An arginine on a strand of the target, a MEKHLA domain-containing protein from Pseudomonadota, was the most distinctive residue of this site: it met two glutamates and another arginine from the starting design, a 69-residue minibinder. All structures here were computed, and every statement about binding is a prediction drawn from a modeled interface, with nothing measured.

Target sequence: MADPVPAQYFEEETAARIALIADSFERLLRRPLVPHGEDMVTALWEAPCAIVAHGIEADPVFFFGNRVALAAFECDAAGFTTMPSRLSAEEMLRDERQSLLDRVTRDDFINDYGGMRVSATGRRFRIDDAVVWNLIDAQGARHGQAATFTV

Starting binder sequence: MKTQKELLKELQAYYNPFLWAFNVAKVRIQEVLEKGSVSEEDFREVKHALDNVAEWYGKIIETLEKLNQ

Folding the sequences together gives this model.
């Protein structure tokens, strides 16, 4: 039995933020993140890769994690969406961090990000070749940042 | 002015990252105890996890104080 999409993701404002994950990816990376023609929330939830996104607040909190991501981080949607994104990652080396910031500022995405992540139970796991992109609406306003990776 | 329901929701929202940080600290300390020594990297990792625990502990206490009024 497949896990159902968490009901919180279908709330109107949240669903609009989630749809922006796929829209921004396709615009920036010039390929679709998930197949077209489905409810975007369901499509992202069911995608075979991990997909996460956080907002733009000073200490960004996740607002979305799909089924694959939640399994990797060993938590549920309610818990994950209270989680500051910085708690899920080990600290990046200073030079690597600056290079990342420069590229994301210039291009609004990177596609070769890697590092160690930390699950809700303290388990370390590595991600490689992650794609990270800014969530930018049609008016150019930023709404957060998303990542996709294979677990 | 926040309601009691809003403060309880905030309490849950602070407790979850607290629990996450605590679980990380627990595992890092268990690893040190198992190997029987503390490297510089071990110290940094354990301290970082405990600093996160302290940060979210503080938010929890502040929220509880508001609820106790």
């Amino acid at each position: 039995m497949a896990d159902p999409v968490p009901a919180q993701y279908f709330e109107e404002e949240t669903a609009a933020r989630i749809a922006l994950i796929a829209d921004s990816f396709e615009r920036l990376l010039r390929r679709p993140l998930v197949p077209h023609g489905e409810d975007m929330v369901t499509a992202l939830w069911e995608a075979p890769c991990a997909i996460v996104a956080h907002g733009i607040e000073a200490d960004p909190v996740f607002f979305f994690g799909n089924r694959v991501a939640l399994a990797a981080f060993e938590c549920d949607a309610a818990g994950f969406t209270t989680m500051p994104s910085r708690l899920s990652a080990e600290e990046m080396l200073r030079d690597e961090r600056q290079s990342l910031l420069d590229r994301v500022t210039r291009d609004d995405f990177i596609n070769d990000y890697g590092g160690m992540r930390v699950s809700a139970t303290g388990r370390r796991f590595r991600i490689d070749d992650a794609v990270v992109w800014n969530l930018i609406d049609a008016q150019g306003a930023r709404h957060g940042q998303a990542a996709t990776f294979t677990v | 002015m926040k309601t009691q329901k809003e403060l309880l929701k905030e309490l849950q929202a602070y407790y979850n990252p607290f629990l996450w940080a605590f679980n990380v600290a627990k595992v890092r300390i268990q690893e040190v105890l198992e190997k029987g020594s503390v490297s510089e990297e071990d110290f940094r990792e354990v301290k970082h996890a405990l600093d996160n625990v302290a940060e979210w502990y503080g938010k929890i206490i502040e929220t509880l104080e508001k609820l106790n009024q």

That arginine was target R124. The binder's first helix ran from target T82 and P84, past F73 and the stretch from V118 to G122, to R124. Its second helix faced target P84, R86 and L87 and also reached R124. Each mutant was made from the best design so far, called the current lead, and compared with it.

The first mutation, E31→M, replaced a glutamate on binder helix 1 that formed a salt bridge with target R124. It was predicted to impair binding severely, and the starting design remained the current lead. The mutant could not be placed reliably on the target. Methionine has similar reach but no charge, so the loss of an acidic partner for R124 was a likely cause.

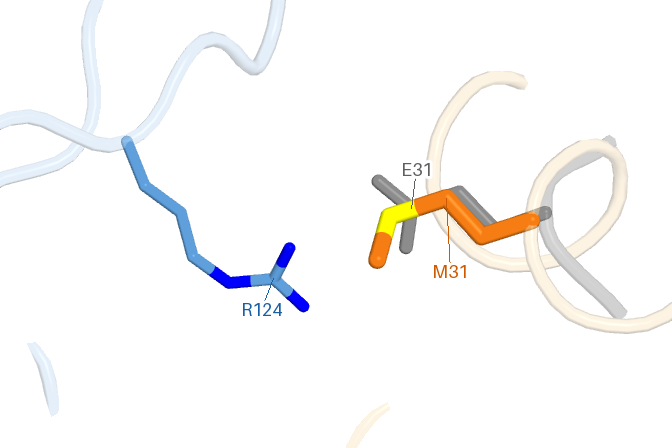
E31→M is overlaid on the earlier design's pose beside target R124, with the old side chain gray, the new one orange and the target blue. Throughout, dashed lines are the polar contacts of just the one model drawn; the text follows the consensus of the predictions, so the two can differ.

V27→A shortened a helix 1 valine that only grazed target T121 and G122. The change was computed to be favorable, and this mutant became the current lead. The alanine rested against G122. Because glycine has no side chain, a small residue opposite it may have let the helix settle closer to the target backbone.

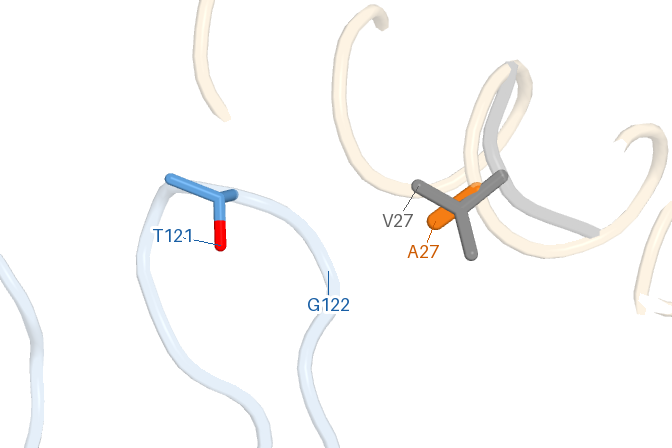
Binder V27→A is shown with target T121 and G122.

At the same position, A27→D put a carboxylate in place of the methyl group lying against target G122. It was predicted to impair binding, so alanine stayed. The aspartate still met G122, while binder A13 gained contact with target T82 and binder W20 lost target C75. The larger, charged group probably fitted this close approach poorly and shifted the helix.

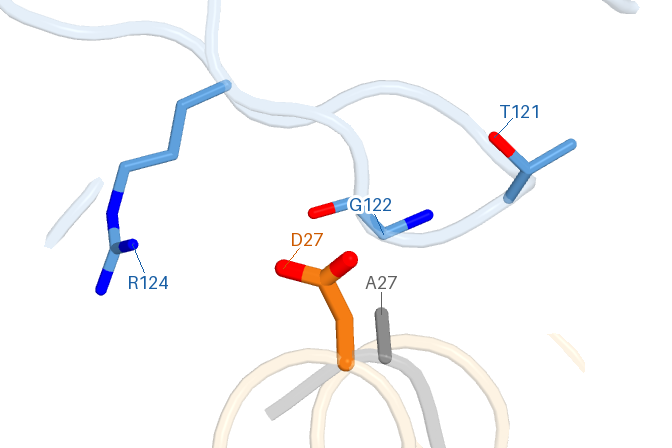
Binder A27→D is shown with target T121, G122 and R124.

W20→Q exchanged a helix 1 tryptophan that lay among target F73, C75, F80, M83, S88, S119 and A120 and hydrogen-bonded to the S119 backbone. The result was computed to be highly unfavorable, and the mutation was dropped. No dependable bound arrangement emerged. Glutamine can donate a hydrogen bond too, but presumably could not fill this largely nonpolar pocket as the indole ring had.

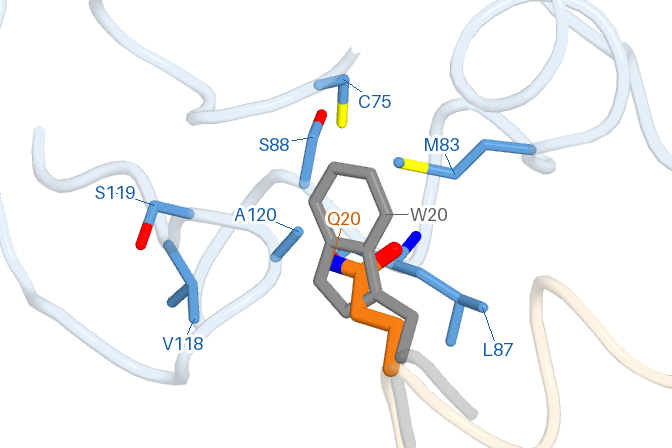
Binder W20→Q is shown among target C75, M83, L87, S88, V118, S119 and A120.

R28→N altered a helix 1 arginine that formed a salt bridge with target E90, hydrogen-bonded to the G122 backbone and lay against R124 despite their like charges. Binding was predicted to be greatly impaired, and arginine was retained. The mutant's position on the target was uncertain. Asparagine was probably too short to reach the same partners, and it had no charge to offer E90.

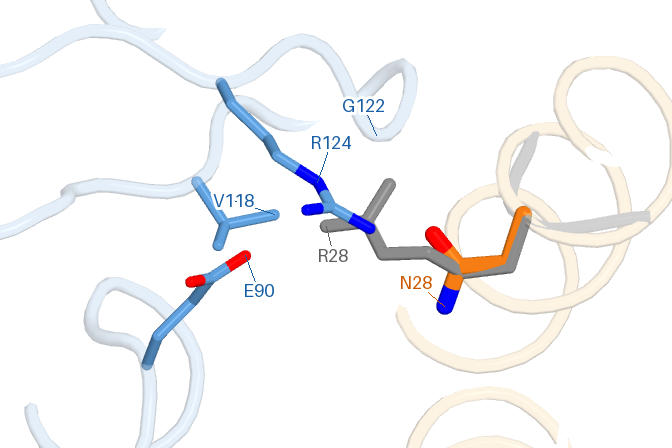
Binder R28→N is overlaid on the earlier pose with target E90, V118, G122 and R124.

A13→S added a hydroxyl to a helix 1 alanine in marginal contact with target T82. Predicted binding was essentially unchanged, and the current lead stood. Serine brushed T82 just as lightly, which suggested that the hydroxyl found nothing useful to do at this edge of the interface.

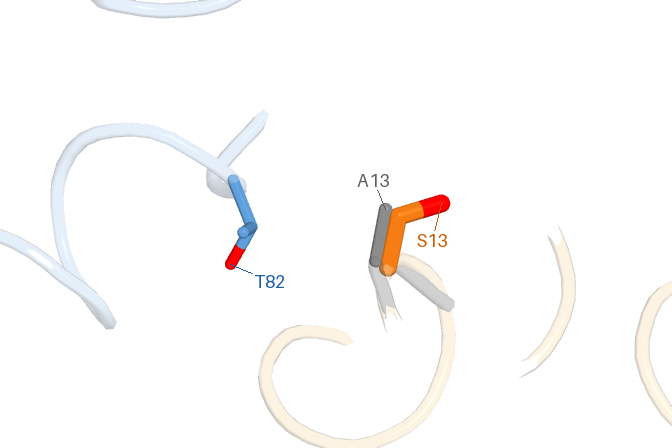
Binder A13→S is shown beside target T82.

On helix 2, E45→K reversed the charge of a glutamate that paired with target R124 but also sat near the acidic E90. The reversal was computed to be neutral and was not carried forward. Lysine gave up the salt bridge and placed a positive charge near R124. With target residues of both signs nearby, one repulsion may simply have been traded for another.

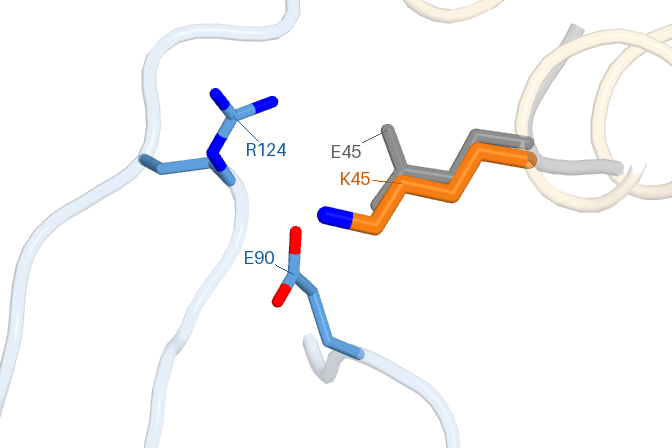
Binder E45→K is shown with target E90 and R124.

R28→M and E45→D were made together. The binder arginine had engaged target E90, R124 and the G122 backbone, and the glutamate had bridged to R124 close to E90. The pair was computed to be strongly unfavorable and was discarded. The model gave no trustworthy placement. Methionine's inability to reproduce the arginine's polar bonds was a plausible cause, although the aspartate's share could not be separated.

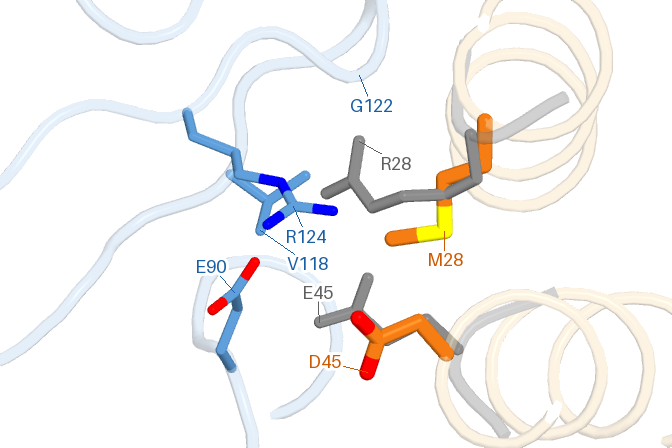
Binder R28→M and E45→D are overlaid on the earlier pose with target E90, V118, G122 and R124.

Another mutant combined N16→D on helix 1 with E55→R on helix 2. The asparagine had hydrogen-bonded to target T82, and the glutamate had formed a salt bridge with target R86 near D59. Together they were predicted to impair binding sharply, and neither was kept. The complex was too uncertain for its contacts to be read. An arginine facing R86 could have turned attraction into repulsion, but the new charge at position 16 might also have contributed.

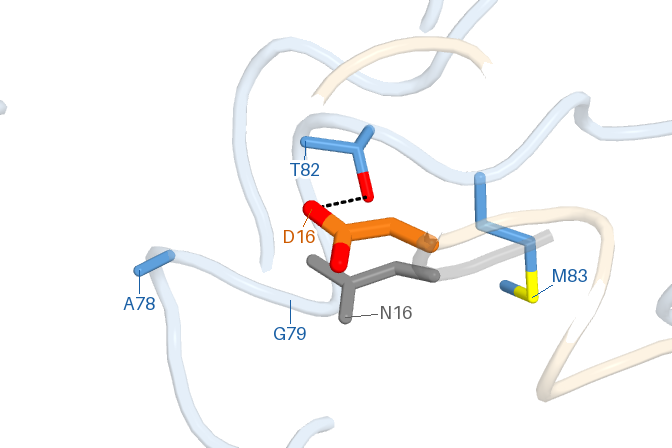
Binder N16→D is shown with target A78, G79, T82 and M83.

E31→D and E55→A changed the binder glutamates paired with target R124 and R86, respectively. This combination was computed to be very unfavorable and was set aside. D31 kept the bridge to R124, but A55 made no lasting contact, and binder V24 and N52 lost their packing against target G122 and L87, respectively. The contacts pointed toward the missing R86 bridge, though this mutant alone could not establish that.

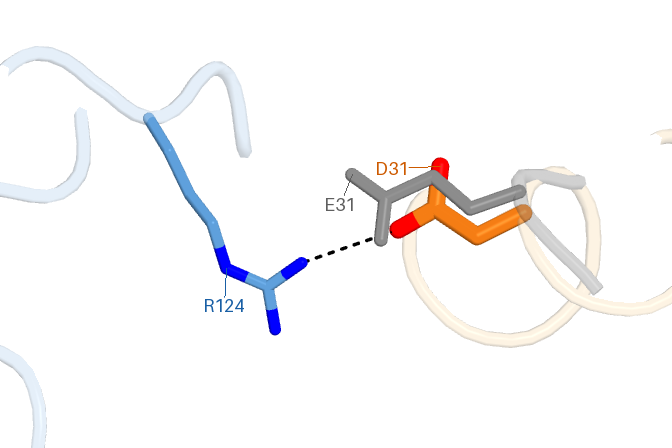
Binder E31→D is shown beside target R124.

E45→S placed a small, uncharged residue where the helix 2 glutamate had bridged to target R124 near E90. It was predicted to leave binding about the same, so the glutamate remained. Serine hydrogen-bonded to R124. As with lysine here, relief from the repulsion with E90 may have offset the lost salt bridge.

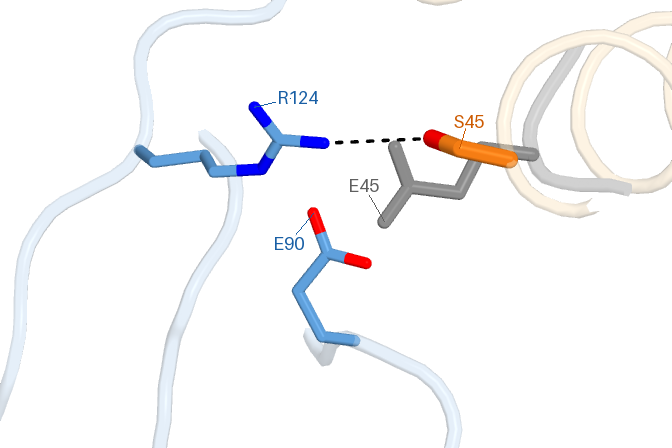
Binder E45→S is shown with target E90 and R124.

E55→D kept the charge but shortened the helix 2 side chain that paired with target R86 near D59. The mutation was computed to be unfavorable and was not adopted. Aspartate had no persistent target partner, and binder N52 again lost contact with target L87. A negative charge at position 55 apparently helped only with enough length to reach R86.

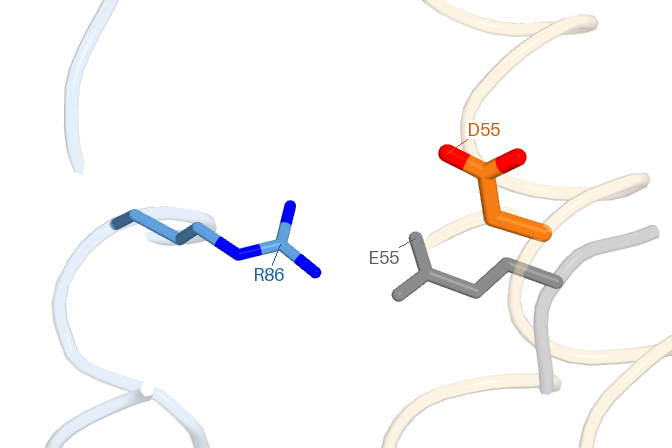
Binder E55→D is shown beside target R86.

W56→F reduced the size of a helix 2 aromatic residue that rested on target P84. It was predicted to improve binding and joined A27 in the current lead. Phenylalanine kept the P84 contact, while binder A13 came against target T82 and binder N52 gained a hydrogen bond to target R86. The smaller ring may have covered the proline adequately while letting both helices seat better.

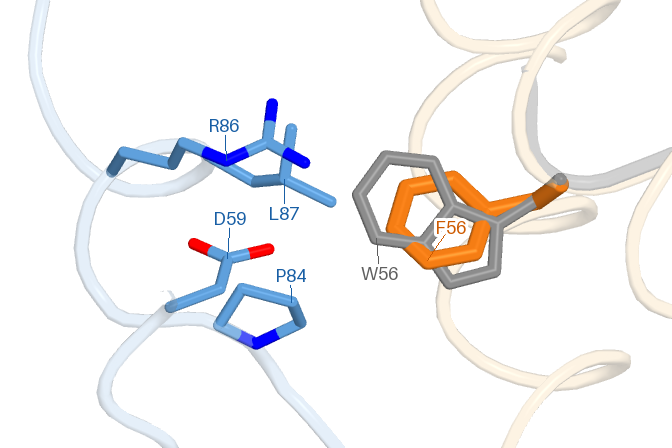
Binder W56→F is shown with target D59, P84, R86 and L87.

A13→T and R28→L were paired on helix 1, where the alanine touched target T82 and the arginine lay along R124 and bonded to the G122 backbone. A large impairment of binding was predicted, and both were dropped. T13 and L28 only skimmed T82 and R124. Binder W20 also lost its hydrogen bond to target S119, and binder V24 and F56 parted from target G122 and P84. Leucine's lack of a side-chain hydrogen-bond donor may have loosened the whole interface, though threonine's effect was not isolated.

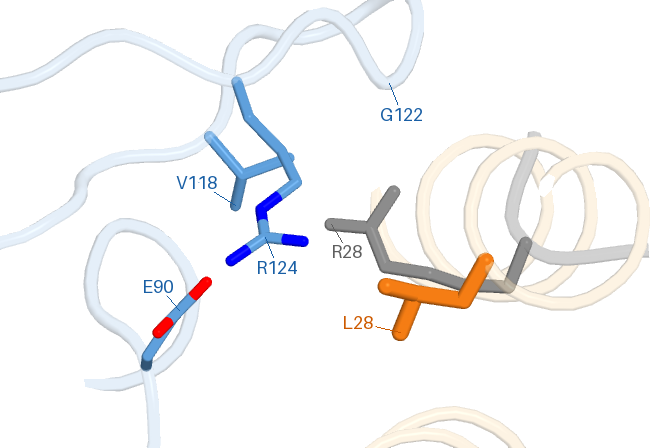
Binder R28→L is shown with target E90, V118, G122 and R124.

P17→V and A21→T changed a helix 1 proline that contacted target P84 and an alanine with no consistent target contact. The pair was computed to be favorable, and both entered the current lead. V17 spread across target T82, M83 and P84, while T21 lightly touched target L87. Binder N16 and N52 lost their hydrogen bonds to target T82 and R86, and binder W20 lost target S88. Broader nonpolar packing by valine may have outweighed those losses, but neither mutation was tested alone.

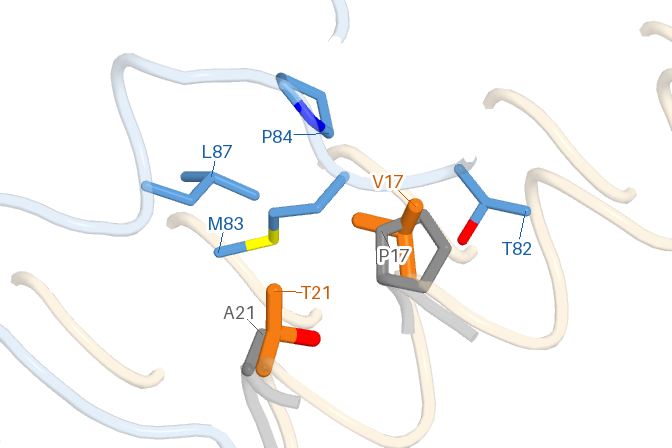
Binder P17→V and A21→T are shown with target T82, M83, P84 and L87.

L19→K and Q30→N replaced two helix 1 residues, neither of which regularly touched the target. Computed binding hardly moved, and the pair was not kept. The new side chains also stayed clear of the target, probably explaining the tolerance. A hydrogen bond appeared between binder H48 and target E91 without evident benefit.

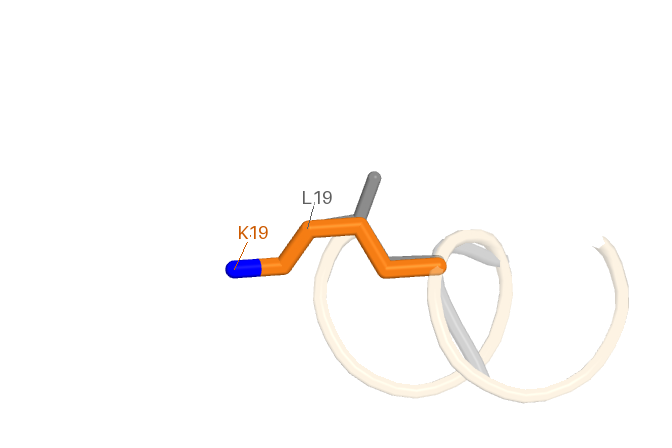
Binder L19→K is shown with no target residue near enough to draw.

V17→I and W20→N were combined on helix 1. The valine had covered target T82, M83 and P84, and the tryptophan had contacted F73, C75, M83, S119 and A120, with a hydrogen bond to the S119 backbone. The mutant was predicted to impair binding heavily and was rejected. I17 retained only P84, N20 retained only A120, and binder F56 lost target P84. An emptied tryptophan pocket was the likeliest explanation, in keeping with W20→Q, although isoleucine may have added to the cost.

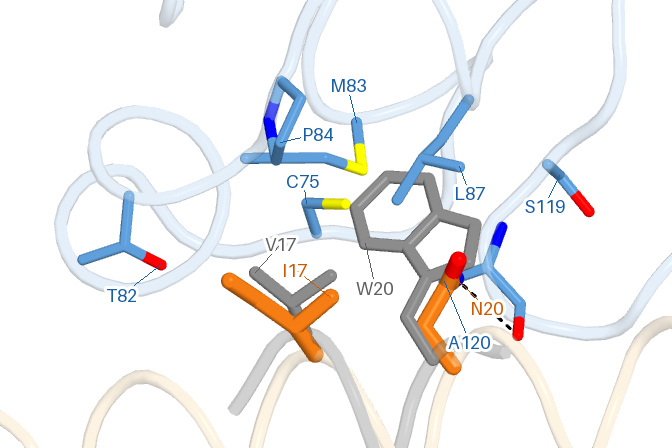
Binder V17→I and W20→N are shown with target C75, T82, M83, P84, L87, S119 and A120.

Q30→N, made alone, shortened the helix 1 glutamate that had no stable target partner. It was computed to be neither favorable nor unfavorable, and glutamine stayed. Asparagine likewise found no partner, as seemed reasonable for a conservative change outside the contact surface.

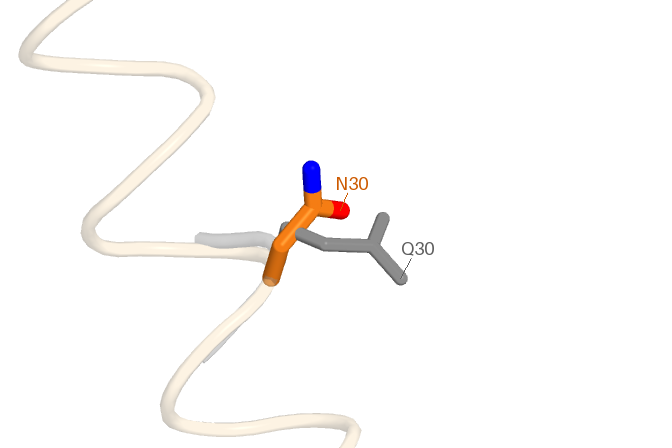
Binder Q30→N is shown with no target residue within drawing range.

E31→D, also made alone, shortened the helix 1 glutamate that bridged to target R124. Little change in binding was predicted, and the current lead stood. This time the aspartate made only glancing contact with R124. Given the result with methionine, a nearby negative charge may have mattered more than a close salt bridge. The result also suggested that E55→A had driven the earlier loss when paired with E31→D, although the lead had changed since then.

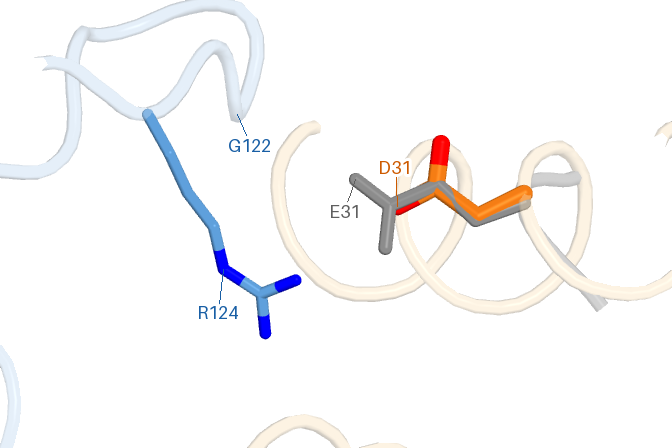
Binder E31→D is shown with target G122 and R124.

The best design overall carried V27→A, W56→F, P17→V and A21→T. Together these were predicted to improve binding greatly over the start, and the interface was modeled with confidence.

Final binder sequence: MKTQKELLKELQAYYNVFLWTFNVAKARIQEVLEKGSVSEEDFREVKHALDNVAEFYGKIIETLEKLNQ

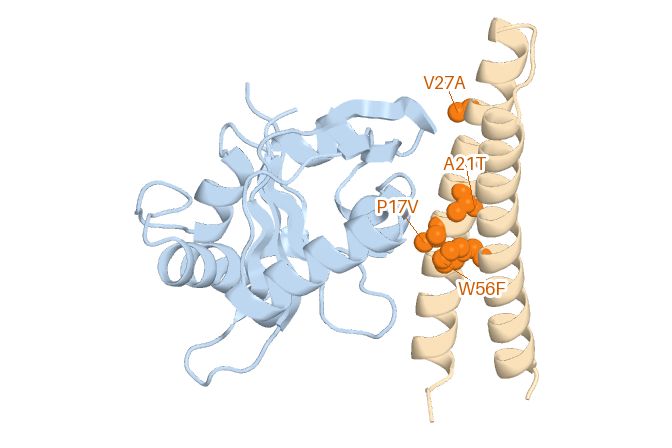
The final complex is shown with the target pale blue, the binder pale orange and the side chains that differ from the start as orange spheres.

The predictions favored a binder that anchored helix 1 with tryptophan at position 20, set against target F73, C75, M83 and A120 and bonded to the S119 backbone, and with arginine at 28, reaching the target G122 backbone alongside R124. Between them, binder N23 bonded to the target A120 backbone and binder V24 covered target V118 and G122, though neither was varied. Close nonpolar fit was preferred around these anchors: alanine at 27 against target G122, phenylalanine at 56 against target P84 and L87, and valine at 17 across target T82 to P84, the last supported only in combination with threonine at 21.

The target's arginines were best met, in the models, by acidic binder residues: glutamate or aspartate at 31 near R124, and the full length of glutamate at 55 for R86. Binder positions 13, 19, 30 and 45 accepted some substitutions without predicted gain. The predictions argued against smaller polar residues at 20, replacing the arginine at 28, aspartate at 27, removing the charge at 31, and shortening or removing the acid at 55.